Antibody substitutions against an Hpt domain from Tateyamaria

The binder covered a mostly helical surface of an Hpt domain-containing protein from Tateyamaria, where exposed hydrophobic side chains lay among acidic and basic ones. All structures and binding effects described here were predicted by computation, and none was measured.

Target sequence: MAIDHDALKKLLDIVGGDPEDLAEFIEDFIEIAPNLVAEMRDGSSAADWEKVRIAAHTLKSNAKDLGAPDLSELSKALEDQCKTGNTAESVVLIDQIAAQTTAATAGLSEIDPATL

Starting antibody Fv: VH: EVQLQESGPSLVKPSQTLSLTCSVTGDSITNDDWSWIRKFPGNKLEYMGYIDYDGDTYYHPSLKSRISITRDTSKNQHYLQLSSVTTEDTATYYCANGGFDYWGEGTLVTVSA VL: DIVLTQSPATLSVTPGDSVSLSCRASQSVYSYLHWYQQKSHESPRLLIKYRSALESGIPSRFSGSGSGTDFTLSINSVETEDFGMYFCQQSYEENVTFGGGTKLEIK

Backbone model:
Amino acid sequence: MAIDHDALKKLLDIVGGDPEDLAEFIEDFIEIAPNLVAEMRDGSSAADWEKVRIAAHTLKSNAKDLGAPDLSELSKALEDQCKTGNTAESVVLIDQIAAQTTAATAGLSEIDPATL
Amino acid sequence: EVQLQESGPSLVKPSQTLSLTCSVTGDSITNDDWSWIRKFPGNKLEYMGYIDYDGDTYYHPSLKSRISITRDTSKNQHYLQLSSVTTEDTATYYCANGGFDYWGEGTLVTVSA
Amino acid sequence: DIVLTQSPATLSVTPGDSVSLSCRASQSVYSYLHWYQQKSHESPRLLIKYRSALESGIPSRFSGSGSGTDFTLSINSVETEDFGMYFCQQSYEENVTFGGGTKLEIK
Repeated sequence: MAIDHDALKKLLDIVGGDPEDLAEFIEDFIEIAPNLVAEMRDGSSAADWEKVRIAAHTLKSNAKDLGAPDLSELSKALEDQCKTGNTAESVVLIDQIAAQTTAATAGLSEIDPATL
Repeated sequence: EVQLQESGPSLVKPSQTLSLTCSVTGDSITNDDWSWIRKFPGNKLEYMGYIDYDGDTYYHPSLKSRISITRDTSKNQHYLQLSSVTTEDTATYYCANGGFDYWGEGTLVTVSA
Repeated sequence: DIVLTQSPATLSVTPGDSVSLSCRASQSVYSYLHWYQQKSHESPRLLIKYRSALESGIPSRFSGSGSGTDFTLSINSVETEDFGMYFCQQSYEENVTFGGGTKLEIK
């Protein structure tokens, strides 16, 4: 999984240009993203599709900002399934999101914000 | 430079539909998300919802049965409709972009019999 | 909804004083907390984005700090133009919420 370094450069500028602040956003994402996947699984198991939609929306936005566009696209697809009620394949999509979350967080943990 | 301007009636009767227009200049509305916020007497700000760059909407759950946000990309405008208003909907209504770094001037809407 | 509680509700100061305004969130919003100023008869003005990033054109006497659930807006040496309302706002959730505001007024 390739992290989009241009997205990270844009985020660095948006948060004020300090690499330590970007590092904090990266660390937050590494914590947030797996928790959102857990919320997707919990919501799916309980047929609480609004819970799944909220988690998917949040991951879509965070993944885009942190340079994980493939994860963002999968999260958007899950959000759309929840909005339209077409959730028959949502468990498979959540599994794909979980795999991409692992890849994205591993890739982000190797980024040194000072070298961007 | 992006500029936003709200327009619409300043007085609406209870049970009617409040309709407001946000006119945007300086950028295309397809390049951002666009939100409606209102400020009640007493300085309480309430987020109402948005329309995103793809035209998808989100509405605050408390308003979901009464609110509609739409857009016309050819006019570079987006719109708020709030149905079945009561005096509790009296507020100054603002439009803003997704980052809330651009705000309209605000328009006071009074709901009164 | 994520509730943002601002304190104090009113802060009376003399120009030249340094002040801190508090915003406490009912759950973590991480760094997704922003600050606005609103003067009488004006629209809100973004001051600080993402906890601590000063918006372009905002005087350096304004600064932001905190994370998670506890956030502070600091104004070093308050000027007469700084009096007005201050709001925090979270963007962690799609359901954006604002704090109840702190009124900064002349003593």

HC and LC mark the binder's heavy and light chains, each numbered sequentially. Every round was compared with the reference, the best design up to that point.

Round 1 tried LC S52->A, at a CDR-L2 serine that only grazed target D21. The variant performed on a par with the reference in silico and was not kept. Alanine made no lasting contact, so the serine hydroxyl probably contributed little.

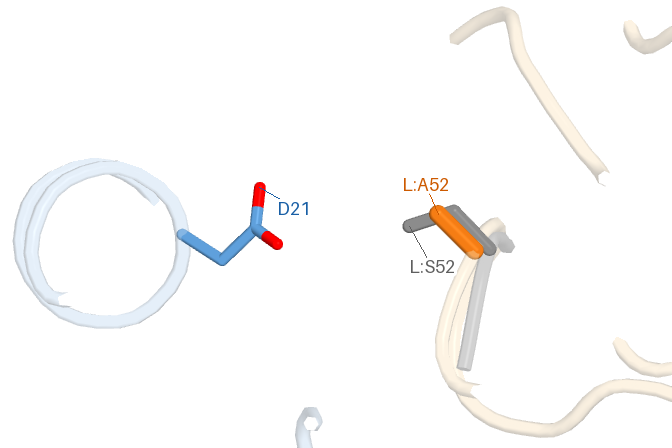
LC S52->A beside target D21, with the old side chain in gray, the new one in orange and the target in blue. The close-ups each come from a single predicted structure, whose polar contacts are dashed; the text goes by what most predictions agree on, which may be fewer bonds.

Round 2 combined LC Y30->F, LC R51->H and LC Y92->F. LC Y30 in CDR-L1 had rested against target D28 and I32, LC R51 in CDR-L2 had formed salt bridges with target D21 and E24, and LC Y92 in CDR-L3 had brushed target I32, L36 and T58. The calculation strongly disfavored the set. Both phenylalanines met target I32, but the histidine offered only a hydrogen bond to target E24. Losing a positive charge beside these carboxylates was a plausible cause.

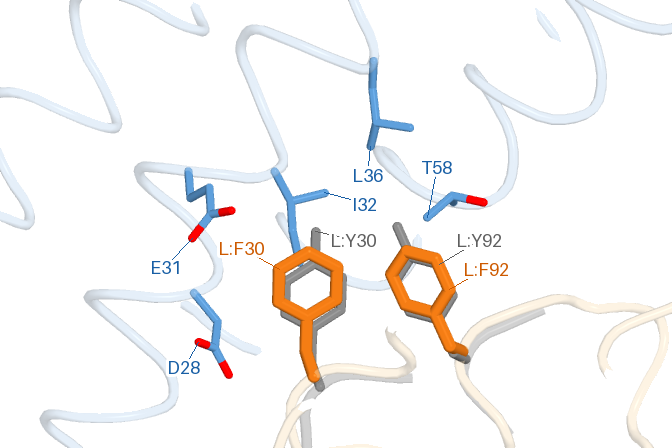
LC Y30->F and LC Y92->F with target D28, E31, I32, L36 and T58.

Round 3 made LC S31->K, LC Y50->M and LC R51->N. The serine had lain against target F25, the tyrosine had covered target I14, V15 and F25, and the arginine had paired with target D21 and E24. This variant underperformed badly in silico. Lysine formed a salt bridge with target E24, but asparagine found no partner and methionine missed target I14, which LC K49 now touched. The new charge pair apparently could not offset the losses.

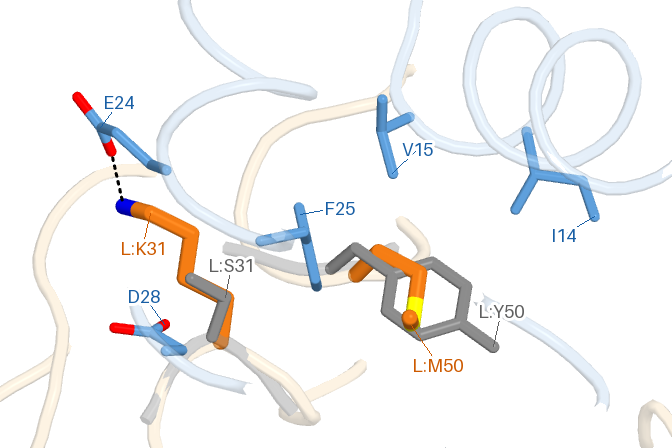
LC S31->K and LC Y50->M with target I14, V15, E24, F25 and D28.

In round 4, LC Y30->M alone replaced the ring lying on target D28 and I32. The calculation had no real preference, and the reference stood. Methionine kept those neighbors and also reached target F25 and F29, suggesting that a flexible hydrophobic chain could stand in for the ring.

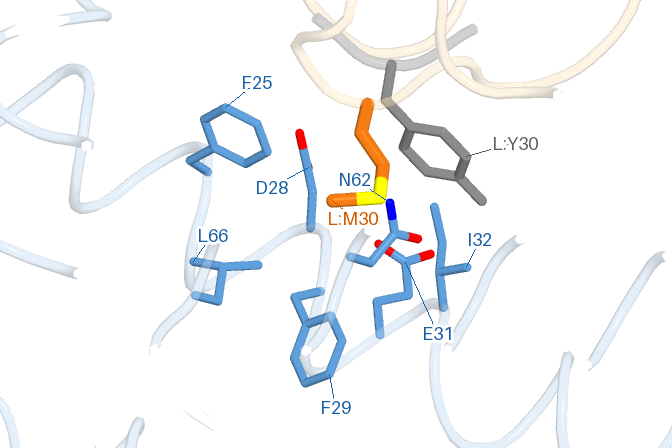
LC Y30->M among target F25, D28, F29, I32 and N62.

Round 5 tested LC Y32->V in CDR-L1, where tyrosine had leaned on target F25 and hydrogen-bonded to target N62. It was heavily disfavored by the calculation. The complex could no longer be modelled reliably. Valine is short and has no hydroxyl, so it probably could perform neither of the tyrosine's jobs.

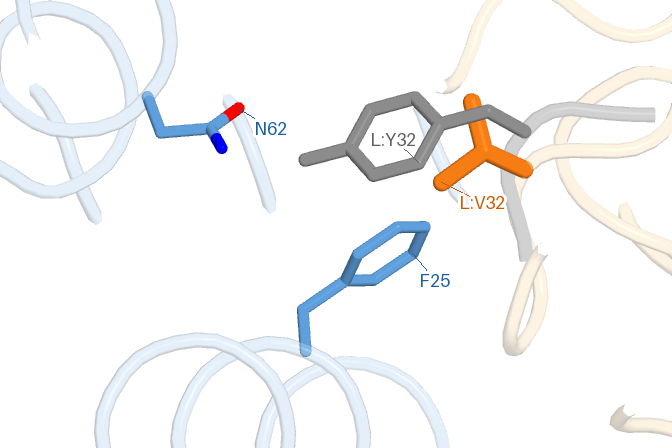
LC Y32->V with target F25 and N62.

Round 6 brought together HC D54->E, LC Y30->H and LC Y92->T. The CDR-H2 aspartate had skimmed target K76, LC Y30 had contacted target D28 and I32, and LC Y92 had lightly met target I32, L36 and T58. In silico, the trio underperformed by a wide margin. Its placement was too uncertain to read contacts, though smaller polar residues may have covered target I32 poorly.

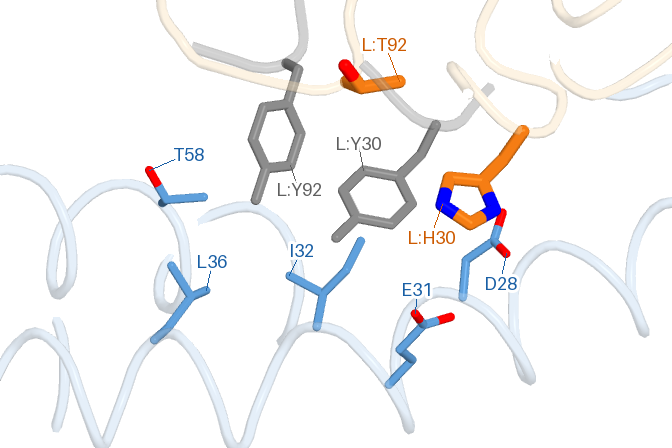
LC Y30->H and LC Y92->T near target D28, E31, I32, L36 and T58.

Round 7 introduced HC Y53->H, LC V29->A and LC Y92->F. The first two positions had no persistent contact with the target, while LC Y92 had brushed target I32, L36 and T58. The variant outperformed the reference in silico, and all three substitutions were carried forward. The histidine and alanine still made no lasting contact, but phenylalanine settled against target I32 and T58. Shedding the hydroxyl may have let the ring fit better, although indirect effects of the other two could not be excluded.

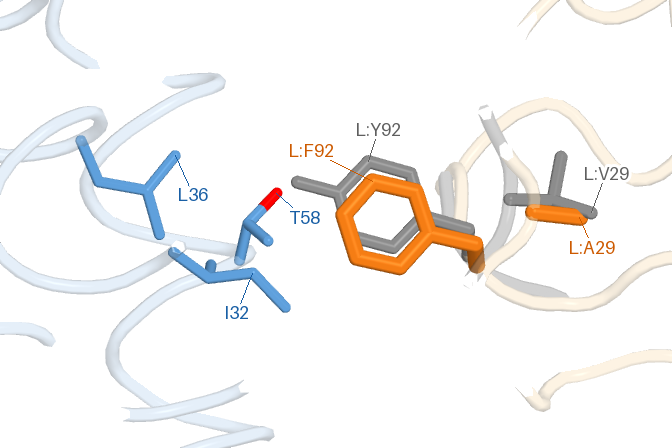
LC Y92->F and LC V29->A with target I32, L36 and T58.

Round 8 tried HC D54->E by itself, at an aspartate with no regular partner in the new reference. The calculation neither favored nor disfavored it, so aspartate stayed. The longer glutamate formed a salt bridge with target K76, but such pairs can gain little when water competes for both charges.

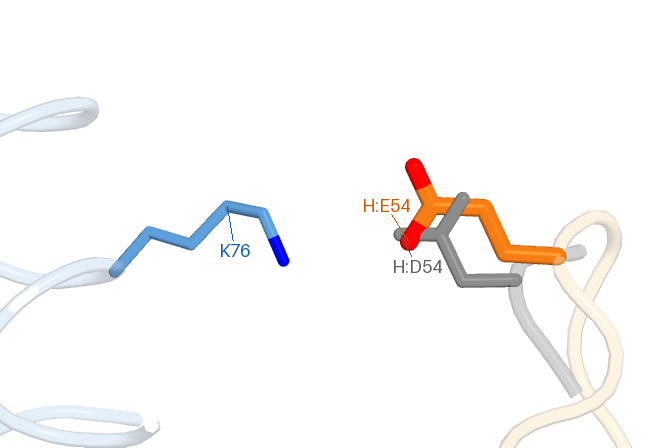
HC D54->E beside target K76.

In round 9, LC F92->L replaced the ring seated against target I32 and T58. Leucine underperformed sharply in silico. It merely grazed target T58 and lost target I32. Hydrophobicity alone seemed insufficient here, and the reach and flat face of a ring probably mattered.

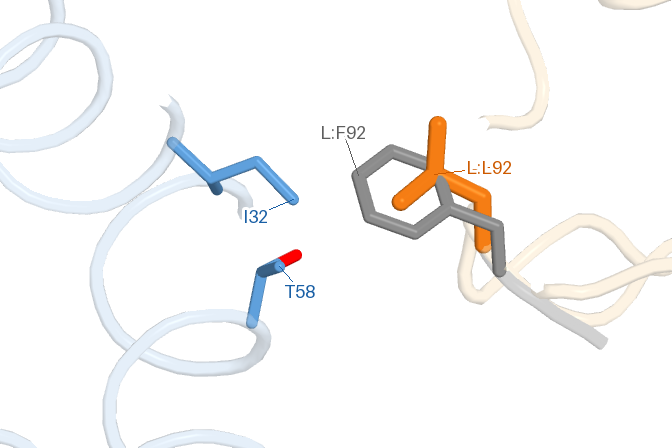
LC F92->L with target I32 and T58.

Round 10 combined HC D56->E, LC Y30->I and LC A53->H. These positions had, respectively, paired with target K83, rested on target D28 and I32, and touched target V15. The calculation disfavored the combination by a large margin. Both LC replacements kept their neighbors, whereas the glutamate lost the salt bridge. That loss or crowding by histidine may have contributed, but the contacts did not settle it.

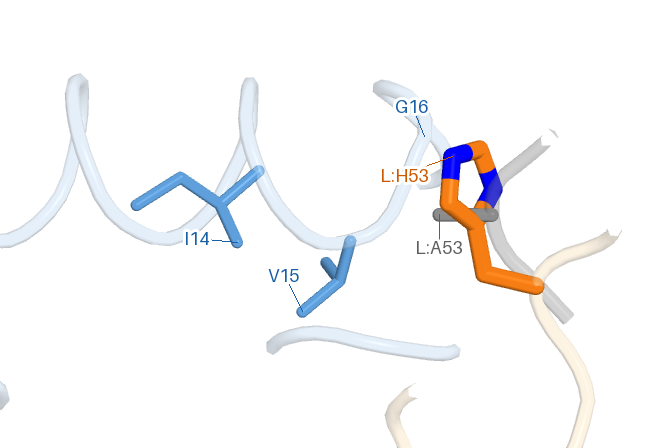
LC A53->H near target I14, V15 and G16.

Round 11 made HC Y50->F, LC Y30->W and LC A53->V. HC Y50 in CDR-H2 had just reached target H57, LC Y30 had contacted target D28 and I32, and LC A53 had met target V15. The design greatly underperformed in silico. Phenylalanine lost its contact, valine stayed on target V15 and tryptophan added target E31. Nearby, LC S31 lost target F25, LC Y50 lost target I14 and LC R51 lost target D21, suggesting that added bulk had displaced the LC loops.

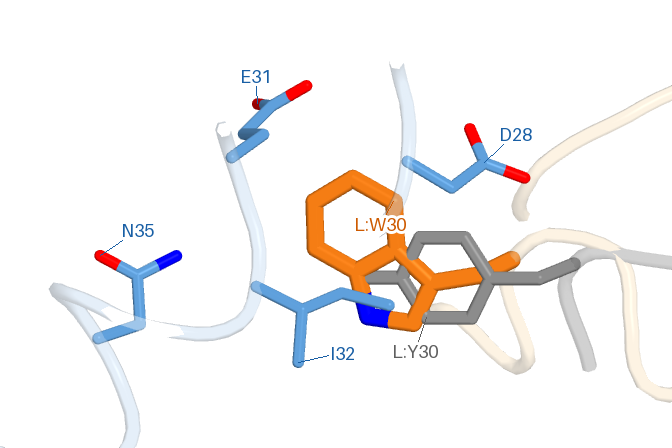
LC Y30->W with target D28, E31, I32 and N35.

Round 12 tested HC Y50->M, HC D56->E and LC Y50->L. HC Y50 had grazed target H57, HC D56 had paired with target K83, and LC Y50 had spanned target I14, V15 and F25. These substitutions were strongly disfavored by the calculation. Methionine made no lasting contact, glutamate kept the salt bridge this time, and leucine reached only target F25. As in round 3, poorer coverage of this hydrophobic patch was a likely contributor.

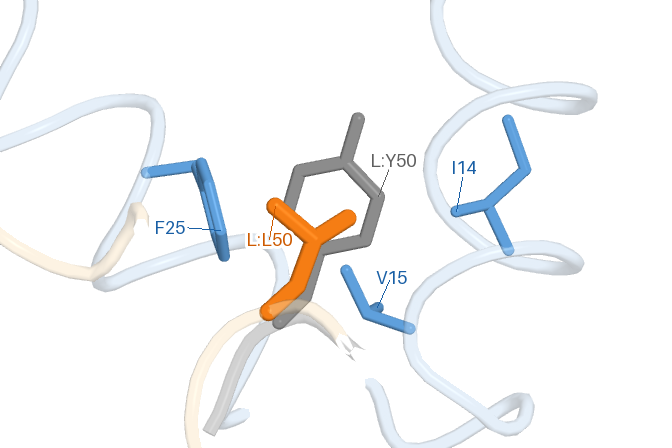
LC Y50->L with target I14, V15 and F25.

Round 13 made LC Y30->R, LC Y32->L and LC F92->S, replacing rings that had met target D28 and I32, target F25 and N62, and target I32 and T58, respectively. The result underperformed severely in silico. No dependable binding arrangement emerged, consistent with the earlier sensitivity of LC Y32 and LC F92.

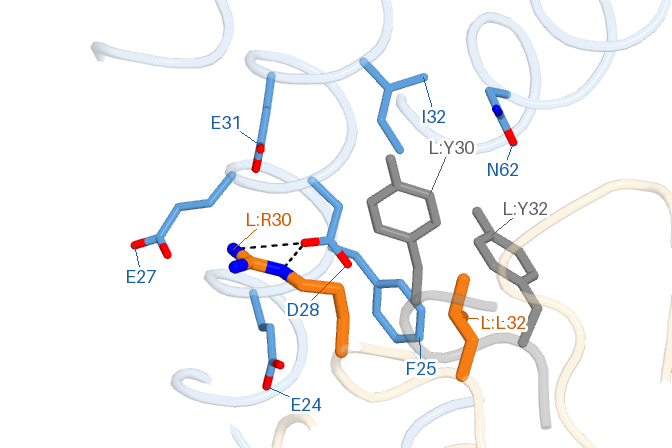
LC Y30->R and LC Y32->L near target F25, D28, E31, I32 and N62.

Round 14 changed the same rings, with those same contacts, through LC Y30->A, LC Y32->V and LC F92->I. The calculation heavily disfavored this version too. Its position on the target was again uncertain, which the valine alone had been enough to cause in round 5.

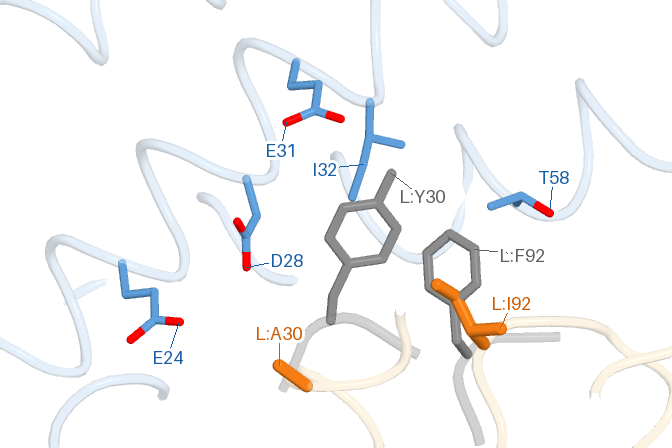
LC F92->I and LC Y30->A, laid onto the earlier design's pose, with target D28, E31, I32 and T58.

Round 15 tried HC Y50->T at the tyrosine that skimmed target H57. The calculation favored it, and it joined the reference. Threonine itself made no lasting contact, but its CDR-H2 neighbors gained some: HC D56 paired with target K76, HC T57 formed a backbone hydrogen bond with target K83, and HC Y58 lay against target H57. The smaller side chain probably gave the loop room to settle, which the larger phenylalanine and methionine tried earlier may not have done.

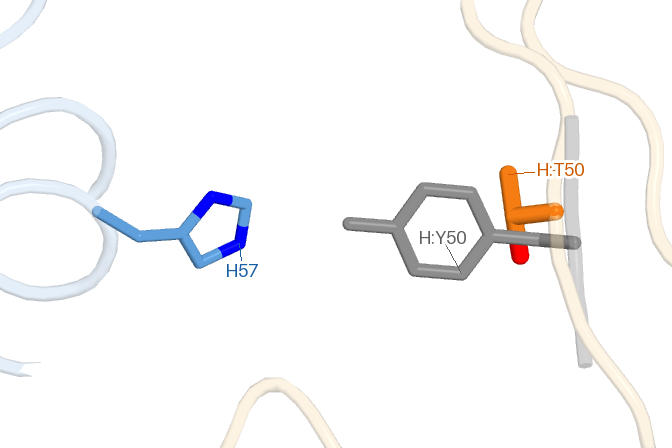
HC Y50->T near target H57.

Round 16 combined LC Y30->S, LC K49->R and LC A53->V. The tyrosine now covered target D28, E31 and I32, the framework lysine brushed target I14, and the alanine touched target V15. In silico, the variant underperformed by far. Serine hydrogen-bonded to target D28, arginine bonded to the backbone of target I14, and valine kept target V15. However, serine left target I32, and HC Y58 lost its hydrogen bond to target K60 and its packing against target E79, losses that may have outweighed the new bonds.

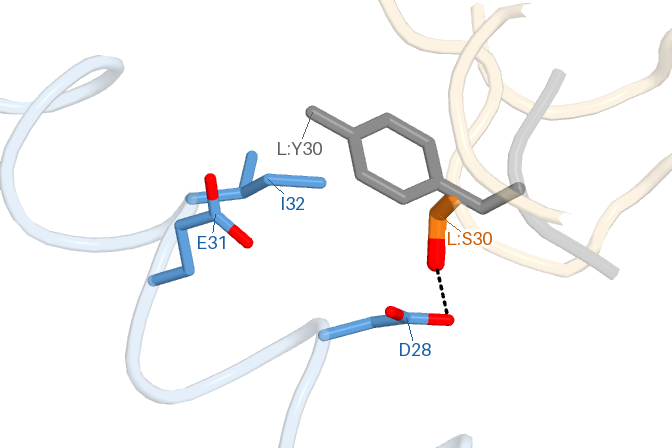
LC Y30->S with target D28, E31 and I32.

Round 17 made HC T50->Y, LC F92->L and LC V96->A. Of the old residues, only the phenylalanine had consistently touched the target, at I32 and T58. The set was strongly disfavored by the calculation. Leucine only skimmed those residues, alanine had no partner, and with tyrosine back beside target H57, the contacts gained in round 15 disappeared. Both the tyrosine and the leucine had fared worse in single comparisons, so both probably contributed.

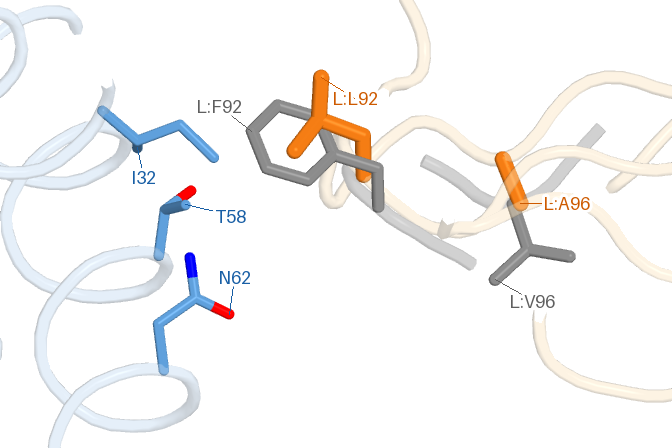
LC F92->L and LC V96->A with target I32, T58 and N62.

Round 18 tested HC Y58->F, LC S31->T and LC R51->K. HC Y58 had lain against target H57 and E79 and hydrogen-bonded to target K60 and E79, while LC S31 had met target F25 and LC R51 had bridged target D21 and E24. This design underperformed markedly in silico. Threonine kept target F25, but lysine paired only with target E24 and phenylalanine merely brushed target R53. The HC also lost other polar contacts, suggesting that the tyrosine hydroxyl had helped anchor it.

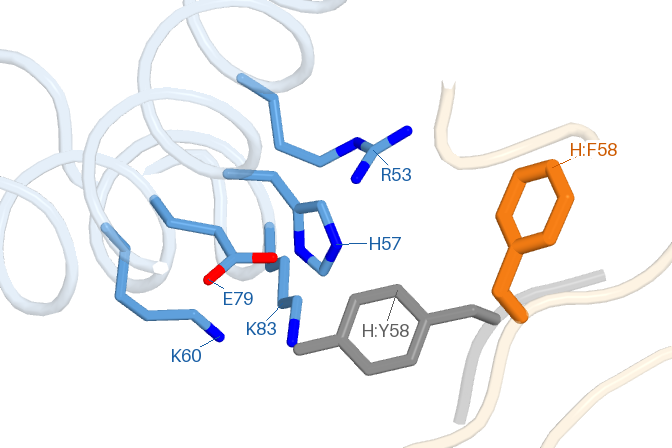
HC Y58->F with target R53, H57, K60, E79 and K83.

The best design overall was the reference from round 15, carrying HC Y50->T, HC Y53->H, LC V29->A and LC Y92->F. It far outperformed the starting antibody in silico, and its interface was predicted with confidence.

Final design: VH: EVQLQESGPSLVKPSQTLSLTCSVTGDSITNDDWSWIRKFPGNKLEYMGTIDHDGDTYYHPSLKSRISITRDTSKNQHYLQLSSVTTEDTATYYCANGGFDYWGEGTLVTVSA VL: DIVLTQSPATLSVTPGDSVSLSCRASQSAYSYLHWYQQKSHESPRLLIKYRSALESGIPSRFSGSGSGTDFTLSINSVETEDFGMYFCQQSFEENVTFGGGTKLEIK

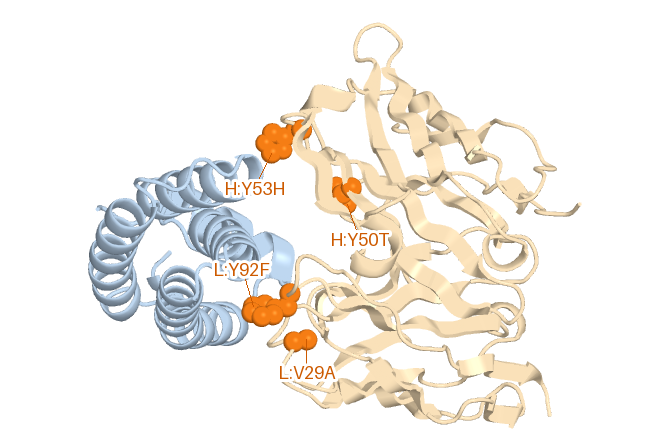
The whole final complex, with the target in pale blue, the binder in pale orange and side chains differing from the start as orange spheres.

Against this target, the predictions favored aromatic side chains over the hydrophobic patches. The clearest cases were LC Y32, against target F25 and N62, and LC F92, against target I32 and T58. LC Y30 could give way to methionine. On the HC, a small residue at position 50 was favored, apparently letting CDR-H2 reach target H57, K76 and K83.

Evidence from combined substitutions was less direct, but it favored keeping LC Y50 over target I14, V15 and F25, LC R51 beside target D21 and E24, the hydroxyl of HC Y58 near target K60 and E79, and a small LC A53 against target V15. The predictions argued against shrinking LC Y32 or LC F92, restoring tyrosine at HC position 50, or counting on an added salt bridge or hydrogen bond to repay lost packing.